# Varying a minibinder against a RelE/ParE family toxin

Our target is a bacterial type II toxin-antitoxin system RelE/ParE family toxin: MIYAPAALASLKDILRWTLSEFGEARAERYTAQLVHRLESLAAGHPPHPRPCSTLSSTVGHESHLRYFREGRHYLILRETDETLELVEVFHERMNVDAWLRALSR

Our starting design is a 74-residue minibinder: MTKEERDFFEIKKFLSDDGELLEKFEKFPGLDKKDYIVLPFLVKNLIKVYGKKGDYKQAKEKIAQVVDFFLENQ

Folding the sequences together gives this model.
Amino acid sequence: MIYAPAALASLKDILRWTLSEFGEARAERYTAQLVHRLESLAAGHPPHPRPCSTLSSTVGHESHLRYFREGRHYLILRETDETLELVEVFHERMNVDAWLRALSR
Amino acid sequence: MTKEERDFFEIKKFLSDDGELLEKFEKFPGLDKKDYIVLPFLVKNLIKVYGKKGDYKQAKEKIAQVVDFFLENQ
Repeated sequence: MIYAPAALASLKDILRWTLSEFGEARAERYTAQLVHRLESLAAGHPPHPRPCSTLSSTVGHESHLRYFREGRHYLILRETDETLELVEVFHERMNVDAWLRALSR
Repeated sequence: MTKEERDFFEIKKFLSDDGELLEKFEKFPGLDKKDYIVLPFLVKNLIKVYGKKGDYKQAKEKIAQVVDFFLENQ
């Protein structure tokens, strides 16, 4: 798994927010959940990420963007022949269409 | 020993053969309190995931990337 800077920024903010709202035990468990999922996706183990074109009509089918919903967040991934890159992480209540449109530029 | 202190000790033990990375990790107790708490959660899970695979080199590479990011974005 390759971690883009924007994705690391989002992960850091998510974990800090979770700590503040729900405490250390919840933040630790959610960290484990996210990291385990990301590395499982990178290893190619099911369940697999799906094309972002199935999540938003503004993303064309030619896009190499994939998504996976884990817990409260969408994990946005760029798939290449040899690797998977975590490009961004969005909260489920965000306007995903608007964010995906910006990423697809 | 608190859970926090135990987590830091175990991470430092894992990093003990990488002096540069260990030095960077040891800078975190003097930094932002939330970062000090959540960074060990990330590092612990990277060790667990790559430790199950026996891929300790890749674990250290990802830990280095995460530690560098936290230090640069204080």

The site is mostly helical. Binder helix 3 runs from the target's basic K12 and R16, past L15 and L19, to its acidic E28 and E39. Binder helix 4 covers the target's N-terminal stretch, M1 to K12.

Every structure and effect here rests on computation rather than measurement. Each mutant is built on, and compared with, the current lead, initially the starting design.

## F41H

Binding under F41H is predicted to be severely impaired. In helix 3, F41 lies against target E24, A27, E28 and T31. Histidine keeps only the glutamates, and binder Y50 loses target E39. The patch around target A27 and T31 probably prefers a nonpolar partner.

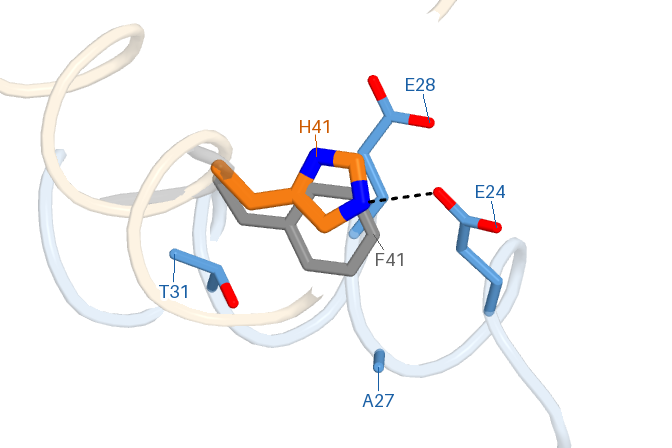
F41H beside target E24, A27, E28 and T31, with the old side chain gray, the new one orange and target residues blue. Each close-up shows one of several predicted models, with close polar atoms joined by dashes; a bond that most other predictions lack is treated as absent in the text.

## Q65L

When Q65L is applied, predicted binding weakens sharply. In helix 4, Q65 hydrogen-bonds to the backbone of target Y3 and touches target L8. Leucine finds no lasting partner, which may reflect a poor fit in this particular design.

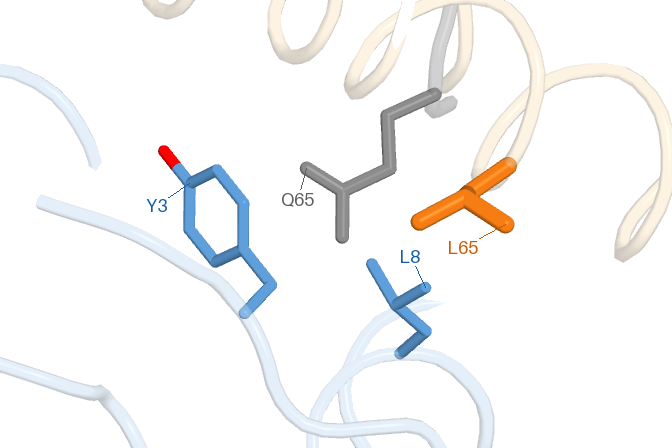
Q65L beside target Y3 and L8.

## V38A+K44Y+Y50F

Against the current lead, V38A+K44Y+Y50F greatly lowers predicted affinity. The original helix 3 residues supply different things: packing on target L15, R16 and L19, a salt bridge to target E28, and a hydrogen bond to target E39. The mutant cannot be placed reliably, and we cannot single out a cause.

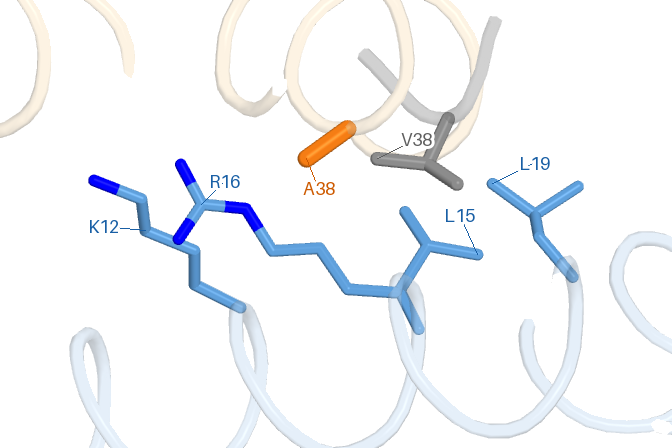
V38A beside target K12, L15, R16 and L19.

## L42I+L46I+V49I

The L42I+L46I+V49I mutant is expected to bind about as well as the lead. Along helix 3, position 42 keeps target L15 and T31, position 46 remains marginal, and I49 adds target V35. These positions seem to tolerate similar hydrophobic shapes, but the mutations are not kept.

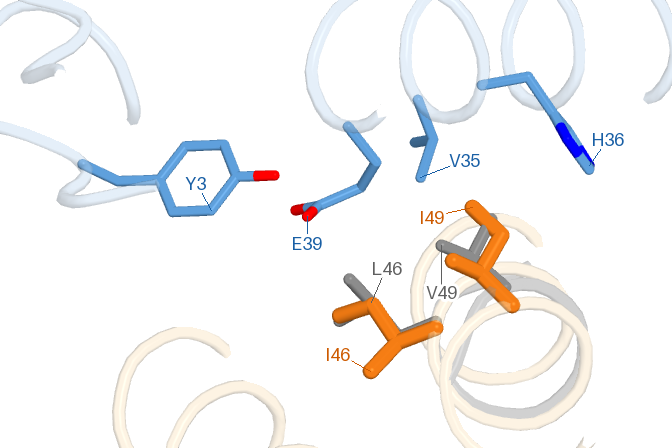
V49I and L46I beside target Y3, V35, H36 and E39.

## Y50R+K62F+F70D

Modelled binding under Y50R+K62F+F70D is badly impaired. In the lead, Y50 hydrogen-bonds to target E39, while in helix 4, K62 bonds to the target's M1 backbone and F70 rests on its K12. With no trustworthy arrangement for the mutant, contacts cannot tell us which change matters.

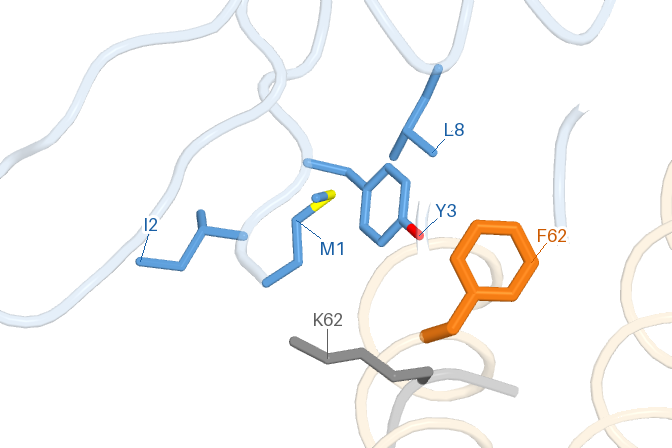
K62F beside target M1, I2, Y3 and L8.

## D35R

With D35R, the hold on the target is expected to weaken greatly. D35, in helix 3, forms salt bridges with target K12 and R16. Arginine puts a positive charge beside that same R16, which also loses binder D32 and K34. Repulsion replacing attraction is the likely explanation.

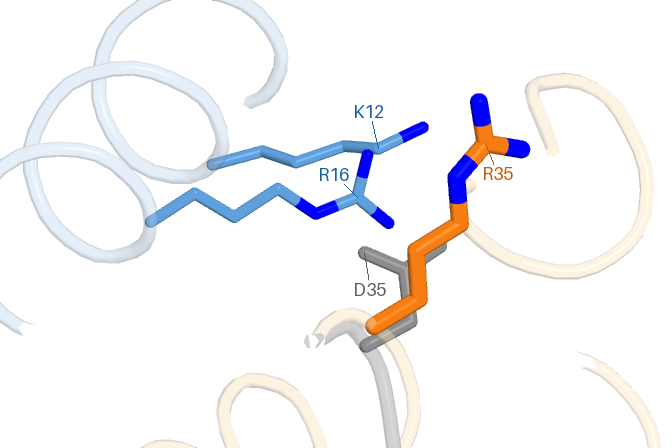
D35R beside target K12 and R16.

## Q65S

Relative to the current lead, Q65S keeps predicted affinity near baseline. Serine gives up the hydrogen bond to the target's Y3 backbone and only grazes its L8. That bond thus looks dispensable, and its loss alone cannot explain Q65L. The starting design remains our lead.

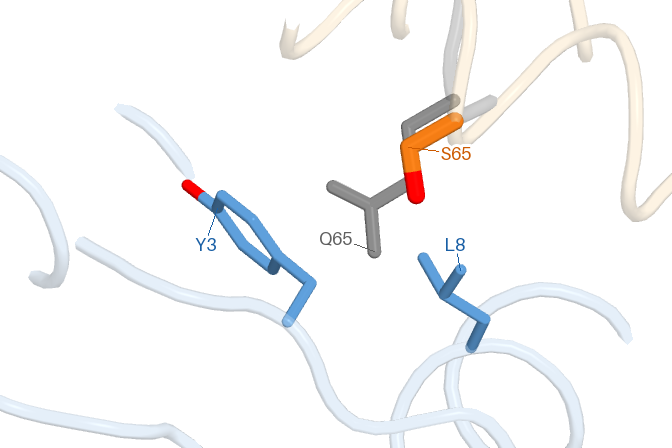
Q65S beside target Y3 and L8.

## F28A

The F28A mutant is predicted to bind better and becomes the current lead. Neither residue at this helix 2 position steadily touches the target. Elsewhere, binder K44 gains packing on target E28, binder E4 approaches target E24, and binder V38 loses target L19. These shifts do not clearly explain the gain; removing the ring may let the helices settle differently.

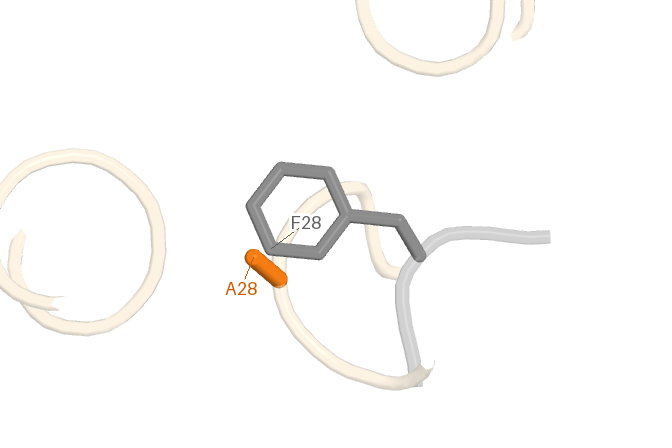
F28A, with the old binder laid onto the new pose and no target residue close enough to draw.

## V38Q

Computed binding under V38Q is severely impaired. V38 nestles against target L15 and R16, whereas the glutamine mutant has no dependable placement. Together with the mutant containing V38A, this suggests a need for compact hydrophobic bulk, although alanine is not tested alone.

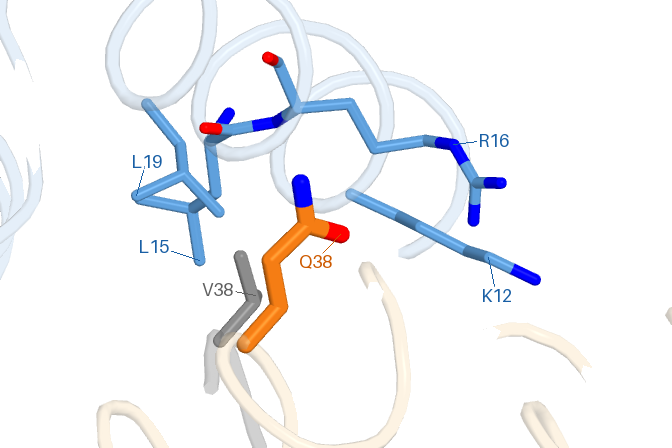
V38Q beside target K12, L15, R16 and L19.

## Q65L on the F28A background

When Q65L is applied to this lead, predicted binding is essentially unchanged, and we keep glutamine. Leucine again loses the backbone bond, but now stays against target L8, while binder V38 regains target L19. Notice how one mutation can fare differently in two backgrounds.

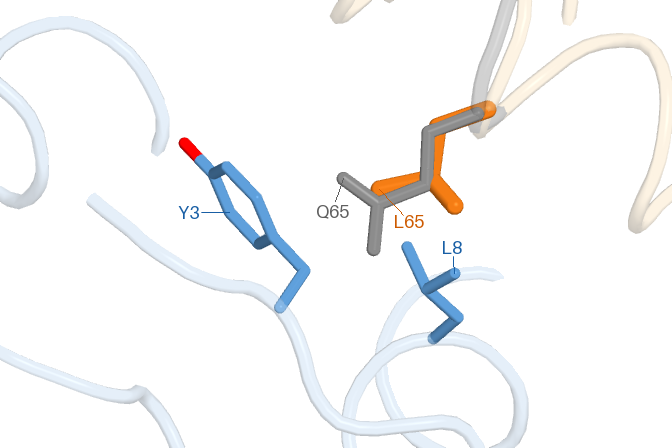
Q65L beside target Y3 and L8.

## K3N+D35G+K62L

Compared with the current lead, K3N+D35G+K62L sharply lowers expected affinity. Binder position 3, in helix 1, loses its salt bridge to target E28. G35 offers nothing to target K12 and R16, and L62 keeps target Y3 but drops the bond to target M1. New contacts, including binder K48 with target E28, apparently cannot compensate. Given D35R, losing the aspartate is a plausible contributor.

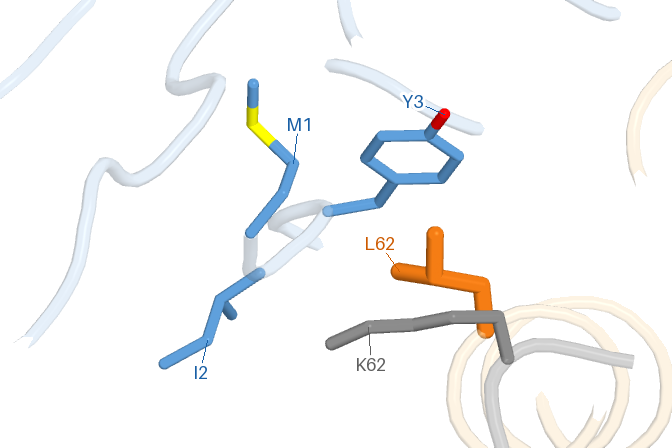
K62L beside target M1, I2 and Y3.

## E4Q+F41L+K62Q

The E4Q+F41L+K62Q mutant is modelled to bind better, and all three mutations join F28A in the current lead. Q4 removes a helix 1 negative charge near target E24. L41 preserves the packing on target A27, E28 and T31, so a ring seems unnecessary. Q62 keeps the bond to the target's M1 backbone, adding packing there and a hydrogen bond to target Y3. Binder L46 and V49 also close on target V35. The credit belongs to the combination.

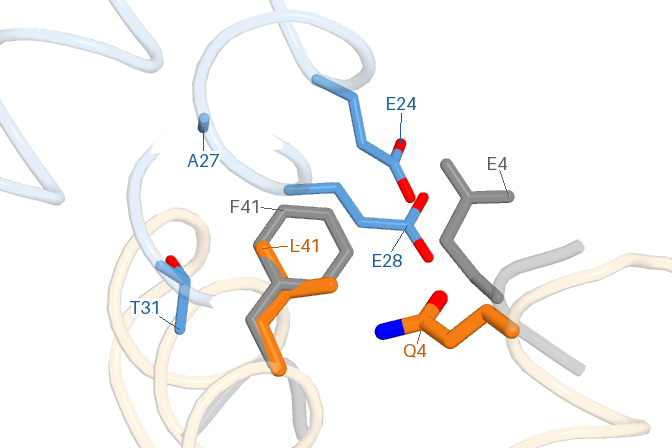
F41L and E4Q beside target E24, A27, E28 and T31.

## D32S

Binding under D32S is predicted to be preserved, and the lead stays put. This binder loop position trades its salt bridge with target R16 for a hydrogen bond. A neutral partner may suffice because binder D35 still supplies negative charge.

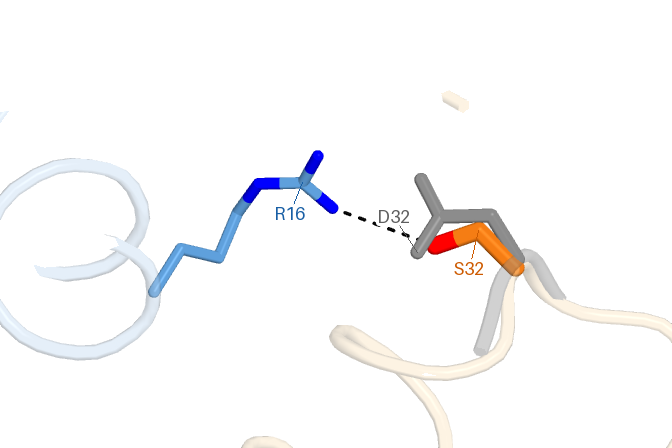
D32S beside target R16.

## Q65W+F69Y+F70Q

When Q65W+F69Y+F70Q is applied, computed binding weakens greatly. W65 loses the backbone bonds to target M1 and Y3, Y69 keeps target P5 and A9 but loses L8 and K12, and Q70 merely brushes that lysine. Helix 3 sheds contacts too. Looser packing along helix 4 may unsettle the wider interface.

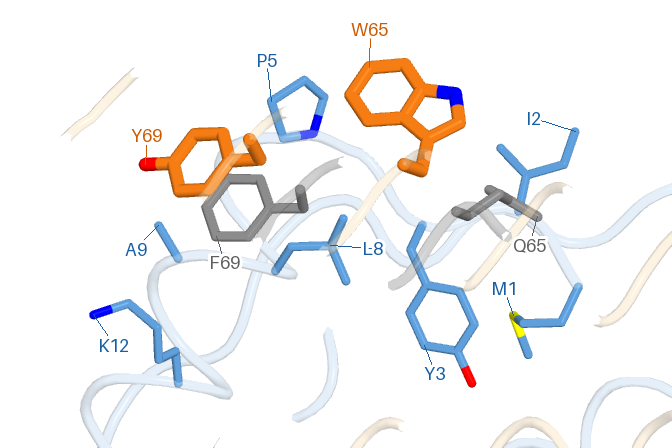
F69Y and Q65W beside target M1, I2, Y3, P5, L8, A9 and K12.

## F70D

With the current lead as baseline, F70D lowers predicted affinity steeply. Like phenylalanine, aspartate touches target K12, and it even adds a salt bridge, while binder K34 loses its hydrogen bond to target S20. Lysine has a long hydrocarbon stem, and covering it with a ring may be worth more than pairing its charge.

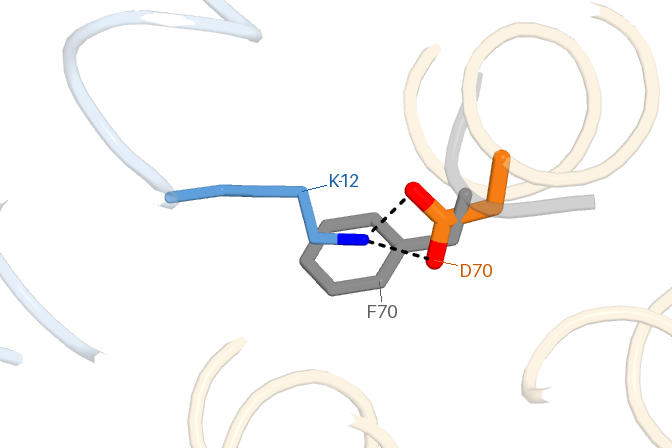
F70D beside target K12.

## D32Y+Q65V+F69V

The D32Y+Q65V+F69V mutant is expected to bind worse. Y32 replaces the salt bridge to target R16 with packing, V65 swaps backbone bonds for contact with target P5 and L8, and V69 keeps its predecessor's partners. Binder D35 also loses its bridge to target K12. Poorer pairing with the basic patch could contribute, but no mutation is isolated.

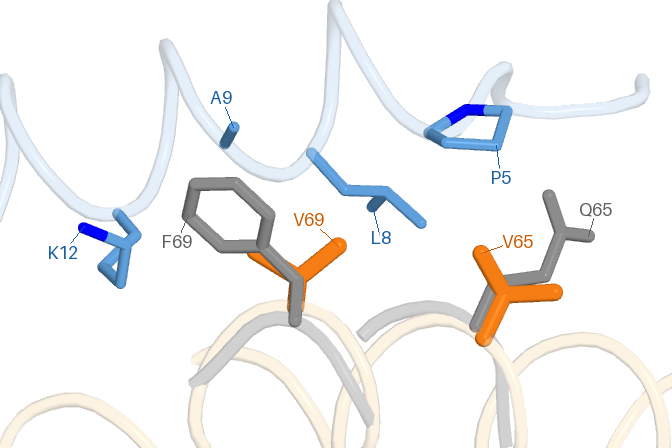
F69V and Q65V beside target P5, L8, A9 and K12, with the old binder laid onto the new pose.

## L46F

Modelled binding under L46F is roughly preserved, so leucine stays. The ring keeps target V35 and reaches target Y3, while binder V49 loses target H36. There seems to be room for bulk here, but little reward.

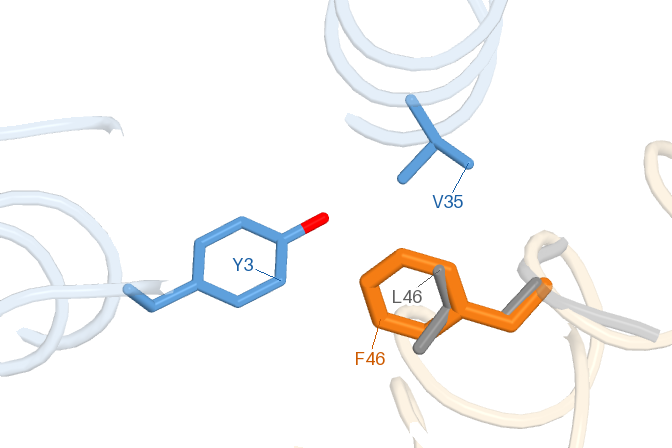
L46F beside target Y3 and V35.

## E4Q+F28A+F41L+K62Q

Our best design overall carries these four mutations and is predicted to bind far better than the start: MTKQERDFFEIKKFLSDDGELLEKFEKAPGLDKKDYIVLPLLVKNLIKVYGKKGDYKQAKEQIAQVVDFFLENQ

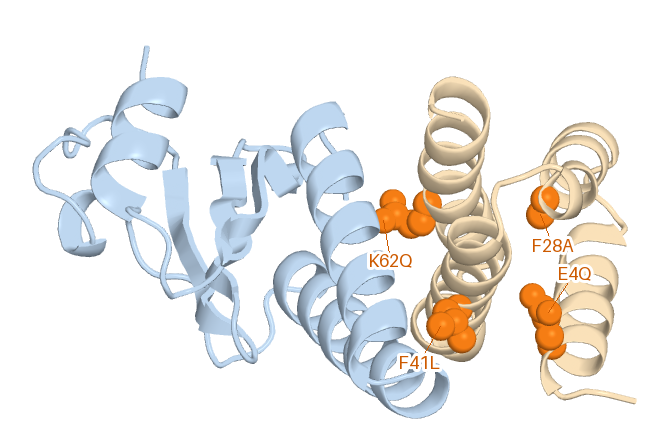
The final complex, with the target pale blue, the binder pale orange and side chains that differ from the start as orange spheres.

So what does this target want? Along binder helix 3, the predictions favor a hydrophobic face: valine at 38 against target L15, leucine at 41 over target A27 and T31, and nonpolar side chains at 42, 46 and 49, where shape seems less critical. They favor aspartate at binder 35 facing target K12 and R16, supported by aspartate or serine at 32. In the best design, binder K3 and K44 also pair with target E28, and binder K53 with target E39.

Along helix 4, the favored arrangement has glutamine at 62 bonding to target M1 and Y3, and phenylalanines at 69 and 70 covering target P5, L8, A9 and K12. Binder position 65 is more permissive, depending on background. Away from the interface, alanine is favored over phenylalanine at binder 28.

The predictions argue against positive charge at binder 35, polar replacements at 38 or 41, and trading the ring at 70 for an acid, even one that forms a salt bridge.